# A minibinder against a bacterial putative pre-16S rRNA nuclease

The site posed a mixed chemical problem: nonpolar helix side chains lay near an exposed strand and a pair of opposite charges, so a binder had to cover greasy surface without stranding polar groups. The target was a putative pre-16S rRNA nuclease from bacteria, possibly one domain of it. All structures and binding effects here were computed, and none is an experimental finding.

Target sequence: MELLSTGNMENENRILALDIGEKRVGTAISDPLGYTAQPGPTLERKPEEQFWRKLEELLATWSVRCAVVGLPIGLGGQKTSPSYIAVMEFLRQAQQKWPEIEWKTWDERLTTTQAIQILSAAPGKKRRDKSLRDQIAAQLILDSYLRSPKGRSGV

Starting binder: MVKLSEREKEIFRRRVEYLKSQPNFVKGYDIDSSVNAFIQMFLILRRIKGVSLKEFKKIYEEVV

Backbone model:
């Protein structure tokens, strides 16, 4: 049982995934080895000043150097949704606030459907909880990134 | 249909218990630890053995 001192330097490889919505942002954090997508908090988008402060705290807590943001291309393959606009605006501001962090986008067209299916299959639950669904969607984004060649190469 | 050996079932069960016992890493999220264990194990087993969600649910109900 050599659990060790975890949190020392292993924070260096944590990857954050975000599912940006108009009202809420779901988050997920990679484990230190980059194998699993652990759930993170759901952040409220408003008030905006508080949102940015809470995001800053989350980035600092896990020493995030790479963040993967879901890009909701609308069904039909197009951009016009309010969610897509919200993601693009978020990215512009985040890159200005933390230029040292690599902000990547990830196609998430299927994650909402998958999140609903997973939540329906999970034991003993009963809550079509929007916050829980957002958390699962962020976990799916991160899991897909970690399974991809880009995620494995660290780029 | 994917099947687990008895040894794999025991490892799976111990991992589920471990995940259920983990404290919340970040304040402010409200995921149930049993739901988190289900999700985490699904993602792991999908990666290792290619299970579908339907197959995984059967395995989970049998082992846990």
């Amino acid at each position: 049982m050599e659990l060790l001192s975890t949190g020392n330097m292993e924070n260096e490889n944590r990857i954050l995934a975000l599912d940006i919505g108009e009202k809420r942002v779901g988050t997920a954090i990679s484990d230190p080895l980059g194998y699993t997508a652990q759930p993170g908090p759901t952040l409220e988008r408003k008030p905006e000043e508080q949102f940015w402060r809470k995001l800053e705290e989350l980035l600092a807590t896990w020493s995030v150097r790479c963040a993967v943001v879901g890009l909701p291309i609308g069904l039909g393959g197009q951009k016009t949704s309010p969610s897509y606009i919200a993601v693009m605006e978020f990215l512009r501001q985040a890159q200005q606030k933390w230029p040292e962090i690599e902000w990547k986008t990830w196609d998430e067209r299927l994650t909402t459907t998958q999140a609903i299916q997973i939540l329906s299959a999970a034991p003993g639950k009963k809550r079509r909880d929007k916050s829980l669904r957002d958390q699962i969607a962020a976990q799916l984004i991160l899991d897909s990134y970690l399974r991809s060649p880009k995620g494995r190469s660290g780029v | 249909m994917v099947k687990l050996s008895e040894r794999e079932k025991e490892i799976f069960r111990r991992r589920v218990e471990y995940l259920k016992s983990q404290p919340n890493f970040v304040k402010g999220y409200d995921i149930d630890s049993s739901v988190n264990a289900f999700i985490q194990m699904f993602l792991i087993l999908r990666r290792i053995k290619g299970v579908s969600l339907k197959e995984f649910k059967k395995i989970y109900e049998e082992v846990v």

The binder's second helix lay across the site, with F38 against target A121, A122 and P123, and R46 and R47 paired with target D143. The preceding binder loop reached target P39 to P41 and W62. Each round changed the working design, the best so far, and was compared with it.

## Round 1: F38->T and Q40->I

The call for F38->T with Q40->I was that predicted binding fell sharply, and no reliable pose emerged. Binder F38 had covered target A121, A122 and P123, while Q40 had hydrogen-bonded to the backbone of target A37. Threonine offers much less nonpolar surface and isoleucine cannot make that bond, so either loss could have mattered. The pair was dropped.

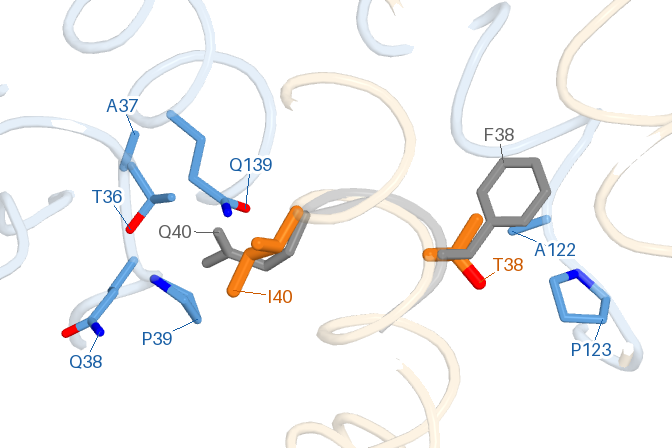
F38->T and Q40->I laid onto the earlier pose near target A37, A122 and P123, with old side chains gray, new ones orange and target residues blue. Dashes in these pictures mark polar contacts in a single prediction; only those that persist from model to model count as bonds in the text.

## Round 2: N24->E

Variant N24->E was annotated as affinity-enhancing in the prediction and became the working design. Neither residue at this loop position touched the target steadily. Elsewhere, binder Y29 gained a hydrogen bond to target W62, and binder I31 left target L132. The benefit was probably indirect, perhaps through how the loop sat.

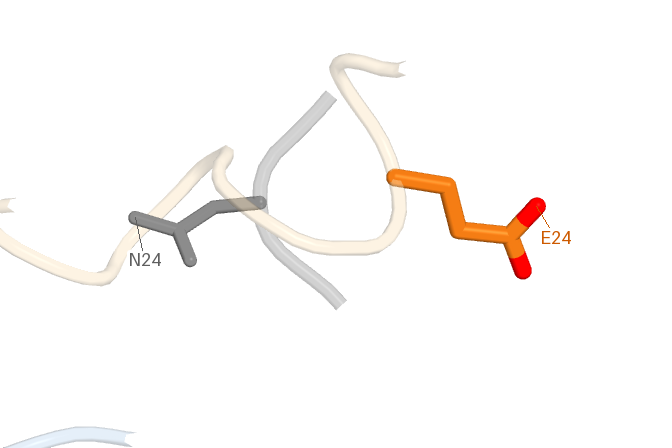
N24->E, with the old binder laid onto the new pose and no target residue close enough to draw.

## Round 3: F25->Y

Carrying F25->Y, the binder formed a weaker predicted interaction than the working design. In the binder loop, phenylalanine had rested against target Q38, and tyrosine also reached target D31, P32 and W62. The broader contact did not explain the decline, and the change was set aside.

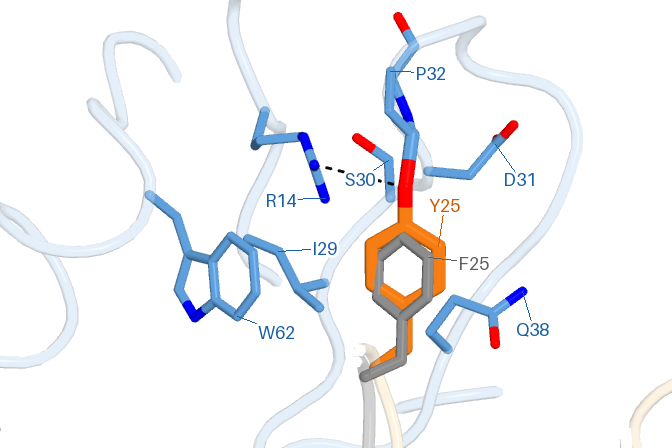
F25->Y near target D31, P32, Q38 and W62.

## Round 4: K20->R and Q22->N

For K20->R with Q22->N, the computed call was that binding went down. Neither position, in the first helix and the loop respectively, held the target before or after. The hydrogen bond from binder Y29 to target W62 disappeared, hinting at a disturbed loop. Neither change was kept.

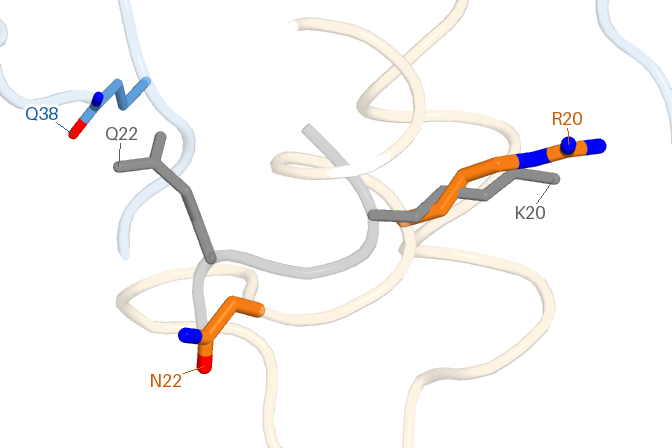
K20->R and Q22->N, with target Q38.

## Round 5: R15->N

Variant R15->N was predicted to be affinity-lowering and was not retained. Arginine in the first helix had made no steady contact, whereas asparagine met target L3, and binder I11 reached target M1. However, binder Y29 again lost its bond to target W62, which may have outweighed these additions.

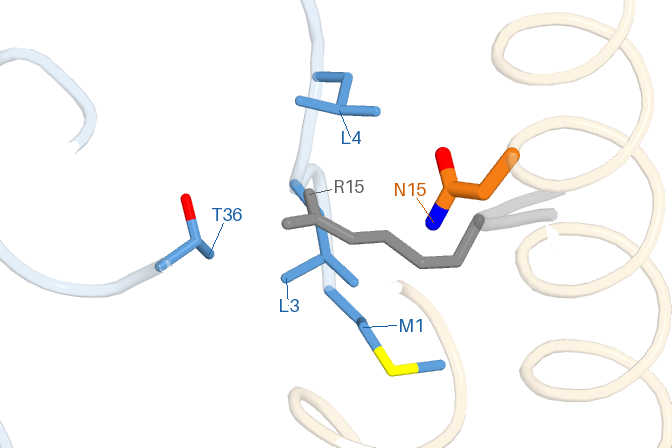
R15->N near target M1, L3, L4 and T36.

## Round 6: Q40->I

With Q40->I alone, the modelled interaction roughly matched that of the working design, which stayed in place. Isoleucine gave up the hydrogen bond to the target A37 backbone and only grazed target T36, A37, Q38 and Q139. That bond therefore seemed dispensable, making F38->T the likelier cause of the round 1 result, although it was never tested alone.

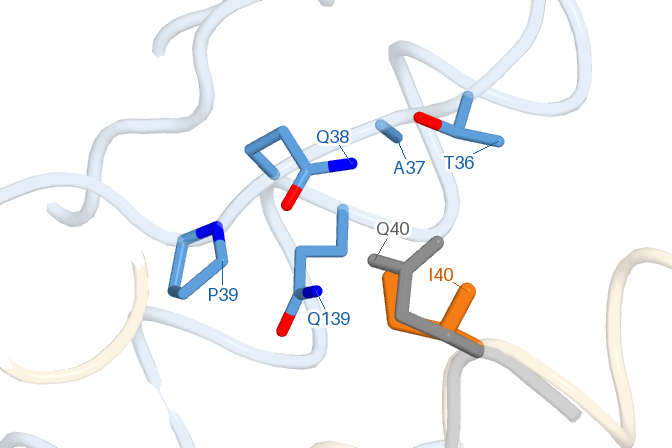
Q40->I beside target T36, A37, Q38 and Q139.

## Round 7: F25->L and S34->M

The call for F25->L with S34->M was a steep drop in predicted binding, with no dependable pose. Binder F25 had lain against target Q38, and S34, in the second helix, had skimmed target P123. Removing the aromatic ring or adding bulk at 34 could have been responsible. Both changes were discarded.

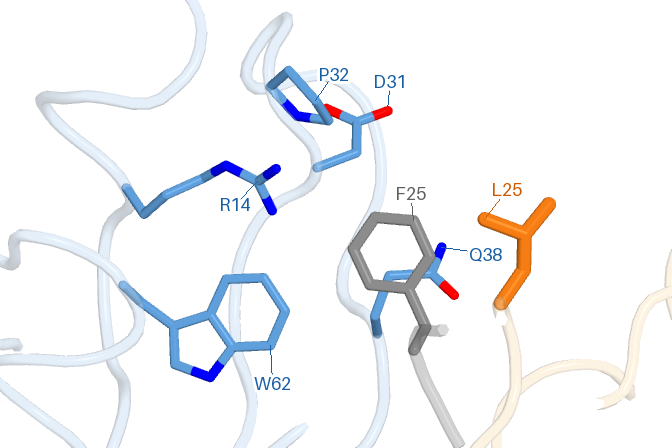
F25->L laid onto the earlier pose near target P32, Q38 and W62.

## Round 8: R15->N, D30->G, S34->D and F42->Y

The variant combining R15->N, D30->G, S34->D and F42->Y was annotated as enhancing predicted affinity and became the working design. Binder N15 now hydrogen-bonded to the backbone of target E2 and L4, a role that suits a short amide, while binder I11 and F12 met target M1.

Glycine at 30 lost aspartate's faint contact with target Q135. Binder D34 brushed target P123 as serine had, and Y42 kept an aromatic ring against target I118. No single change could be credited, especially as R15->N alone had lowered predicted binding.

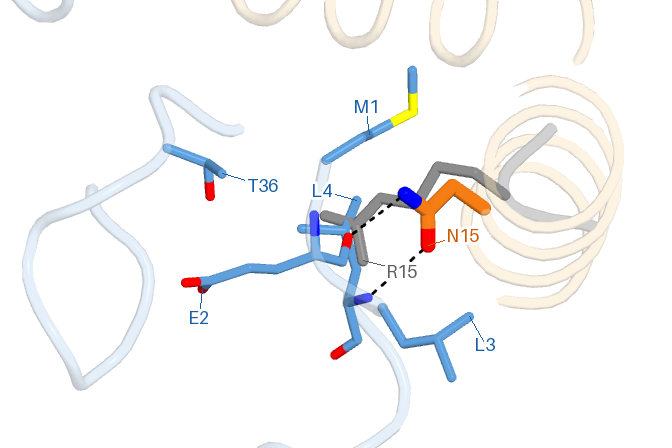
R15->N alongside target M1, E2, L3 and L4.

## Round 9: K20->R

Carrying K20->R, the binder was expected to interact about as strongly as the working design, and the change was not adopted. Both residues are positive, and neither engaged the target. Binder N15 lost its bonds to the target E2 and L4 backbone without evident cost. The result also cast suspicion on Q22->N in round 4, though the background differed.

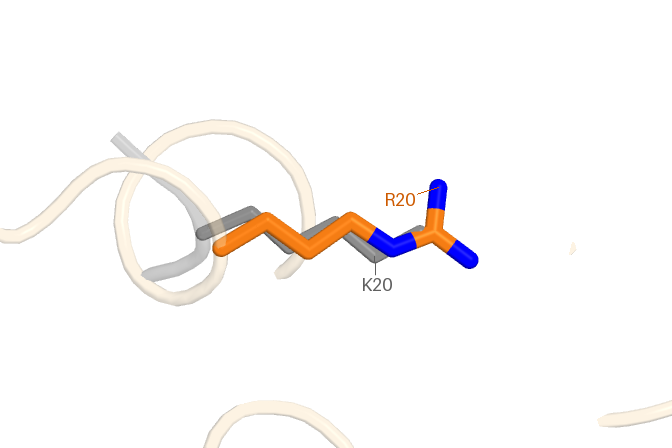
K20->R, with no target residue near enough to draw.

## Round 10: F25->Y and I39->T

For F25->Y with I39->T, the call was that predicted binding rose greatly, and both were carried forward. In the second helix, I39 had touched target I136, whereas T39 touched both I118 and I136. Threonine keeps isoleucine's branching in a smaller, more polar form, which may have let the helix settle better.

Binder Y25 only grazed target Q38, where phenylalanine had contacted Q38 and W62. Binder R14 gained a salt bridge to target E2, and N15 bonded to the target M1 and L3 backbone. The earlier decline with F25->Y pointed toward I39->T as the helpful change, but it was never isolated.

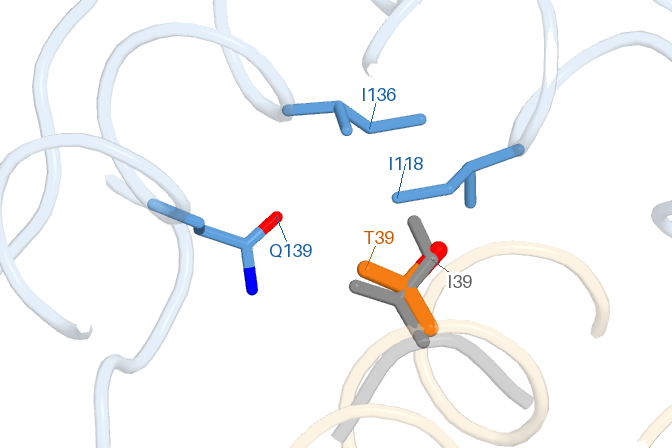
I39->T near target I118, I136 and Q139.

## Round 11: Y29->T

Variant Y29->T was annotated as affinity-lowering in the prediction and was dropped. Threonine preserved this loop position's contact with target G40 and P41 and its backbone bond to target Q135, but lost the hydrogen bond to target W62. Neighboring binder G30 also lost its backbone bond to Q135. Threonine's hydroxyl probably lacked the reach that tyrosine's ring provided.

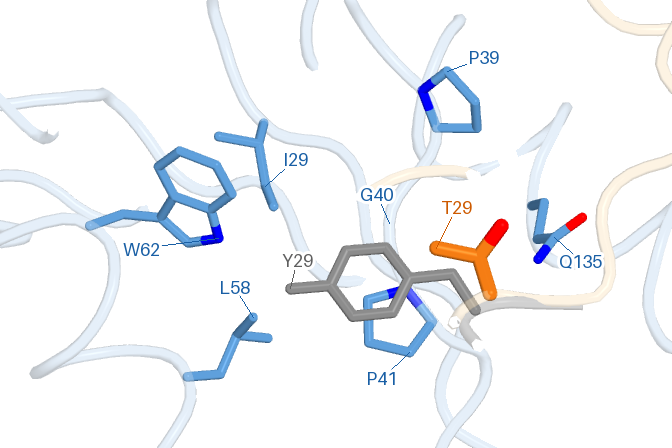
Y29->T near target G40, P41, W62 and Q135.

## Round 12: Q40->M

With Q40->M, the computed interaction was about equal to that of the working design, which was retained. Glutamine had by then been resting against target Q38, and flexible methionine spread over target T36, A37 and Q38. Binder R14 and N15 meanwhile lost contacts with target E2 and L3. The extra nonpolar coverage brought no net benefit.

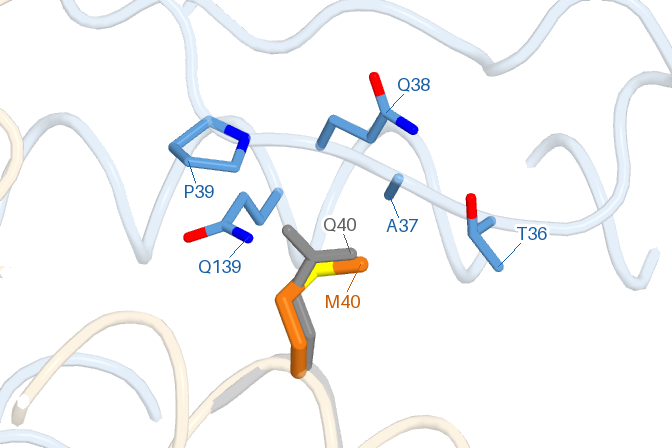
Q40->M against target T36, A37 and Q38.

## Round 13: I11->M

The call for I11->M was that predicted binding stayed flat, so it was not kept. Isoleucine in the first helix had contacted target M1, while methionine only skimmed M1 and E2. Binder N15, L19 and I44 picked up target L4 as contacts with E2 and L3 faded. The target's N-terminal tail seemed to accept several comparable arrangements.

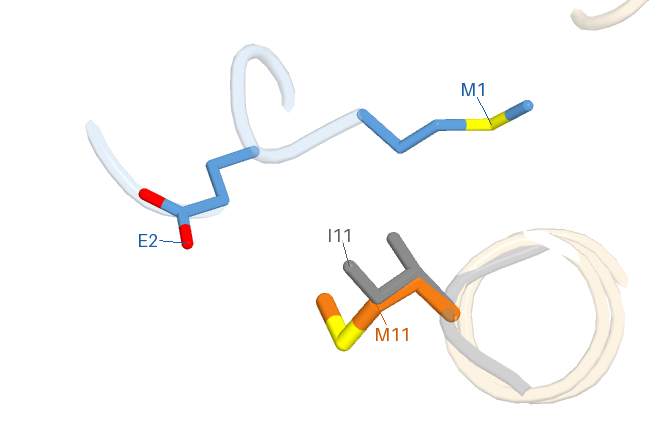
I11->M beside target M1 and E2.

## Round 14: Y18->H

Variant Y18->H was predicted to be affinity-preserving and was not adopted. Tyrosine in the first helix had leaned on target L3, whereas the smaller histidine found no steady partner. Binder R14 and N15 also lost their polar links to the tail, which again appeared to contribute little.

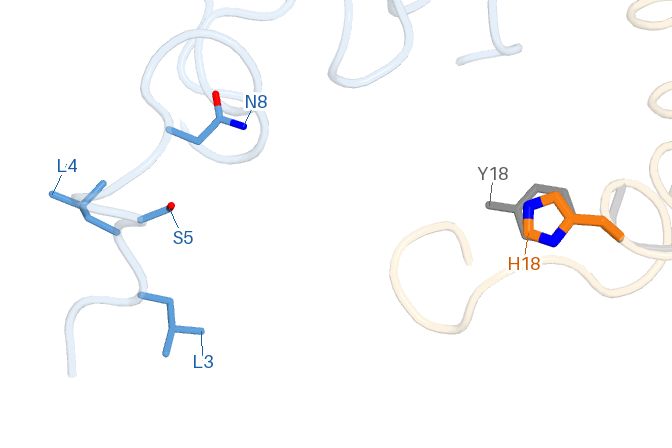
Y18->H near target L3, L4, S5 and N8.

## Round 15: F12->A and Y18->F

Carrying F12->A and Y18->F, the binder formed a weaker modelled interaction, and the pair was dropped. Position 12 lost a light touch on target M1, and position 18 lost target L3. Round 14 had tolerated similar losses at the tail, so these contacts explained little. Removing the large F12 side chain might instead have loosened the binder's own fold.

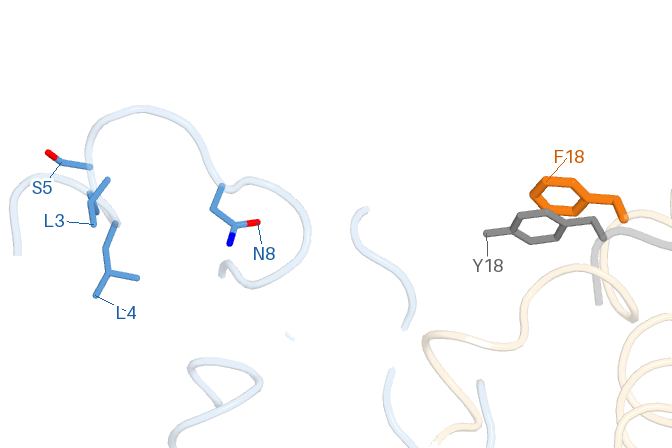
Y18->F near target L3, L4, S5 and N8.

## Round 16: E8->N, F12->L, G30->Y and L53->T

For E8->N, F12->L, G30->Y and L53->T together, the computed call was that binding went down, and none was kept. Binder positions 8 and 12 lost faint contacts with target M1. Tyrosine at 30 lost glycine's backbone bond to target Q135, and binder Y29 lost its bonds to target W62 and Q135, gaining one to the P39 backbone. In the third helix, T53 retained target Q117 and I118 but lost A121. Either the rearranged loop or the reduced nonpolar cover was a plausible cause.

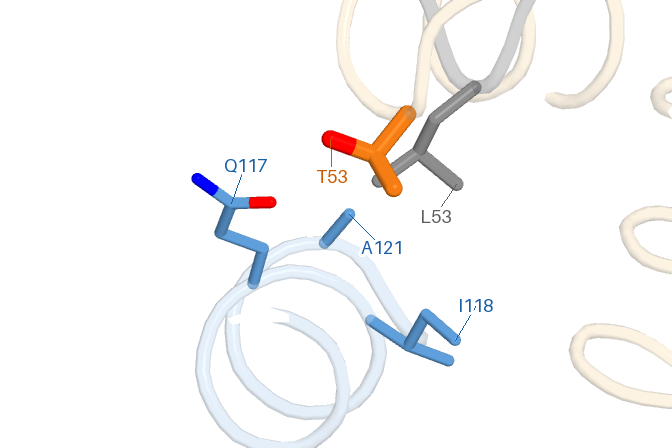
L53->T near target Q117, I118 and A121.

## Round 17: G28->V and I31->V

The variant with G28->V and I31->V was annotated as preserving predicted affinity, leaving the working design unchanged. Loop position 28 stayed clear of the target, and valine at 31 kept isoleucine's contact with target P39. A slightly smaller branched side chain apparently sufficed there.

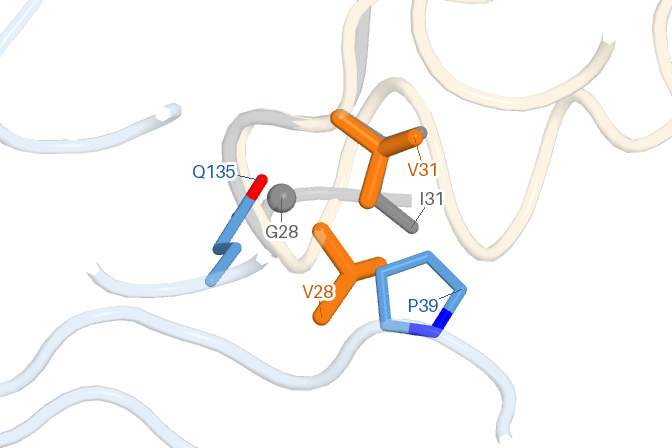
G28->V and I31->V, with target P39 and Q135.

## Round 18: K27->E and Q40->R

With K27->E and Q40->R, the expected interaction about matched that of the working design, and neither was adopted. Loop position 27 had no steady partner with either charge. Binder R40 kept target Q38 and added a salt bridge to target D31 and a hydrogen bond to target T36. These gave no net gain, perhaps because pairing polar groups costs them their contact with water.

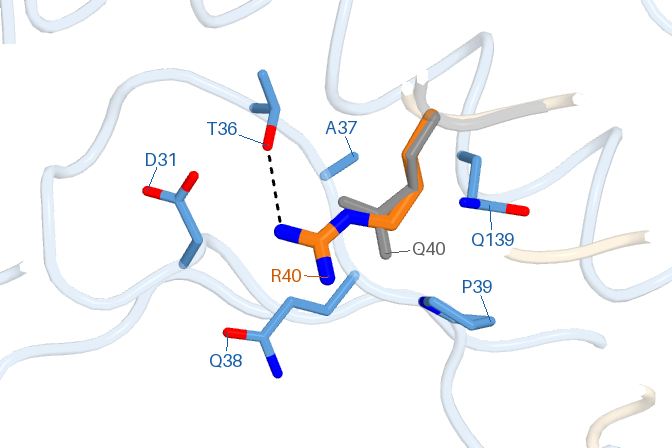
Q40->R near target D31, T36 and Q38.

## The resulting design

The round 10 design was the best overall, with a confidently modelled interface and far better predicted binding than the start. It carried R15->N, N24->E, F25->Y, D30->G, S34->D, I39->T and F42->Y.

Final binder: MVKLSEREKEIFRRNVEYLKSQPEYVKGYGIDSDVNAFTQMYLILRRIKGVSLKEFKKIYEEVV

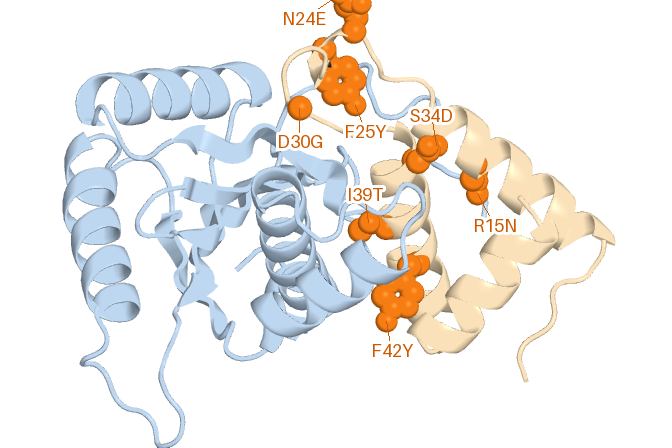
The whole final complex, with the target pale blue, the binder pale orange and side chains that differ from the start as orange spheres.

## What the predictions favored

The predictions favored a second helix with aromatic residues at binder 38 and 42 covering target I118 and A121 to P123, supported by binder L53. A small branched threonine at 39 sat against target I118 and I136. These assignments rested on combined changes. Binder R46 and R47 paired with target D143, and binder D32 with target K126, but none was varied.

In the binder loop, the clearest preference was for tyrosine at 29, long enough to hydrogen-bond to target W62. The best design placed glycine at 30, its backbone bonded to target Q135, and a branched nonpolar residue at 31 against target P39. Binder position 40 accepted polar, nonpolar and charged side chains, and contacts with the target's tail often shifted without predicted cost.

The predictions argued against shortening Y29 and, less directly, against shrinking F38, F12 or L53, placing a bulky residue at 30, or combining leucine at 25 with methionine at 34. Extra contacts alone were a poor guide, and F25->Y and R15->N, each unfavorable alone, appeared in the best design only in combination with other changes.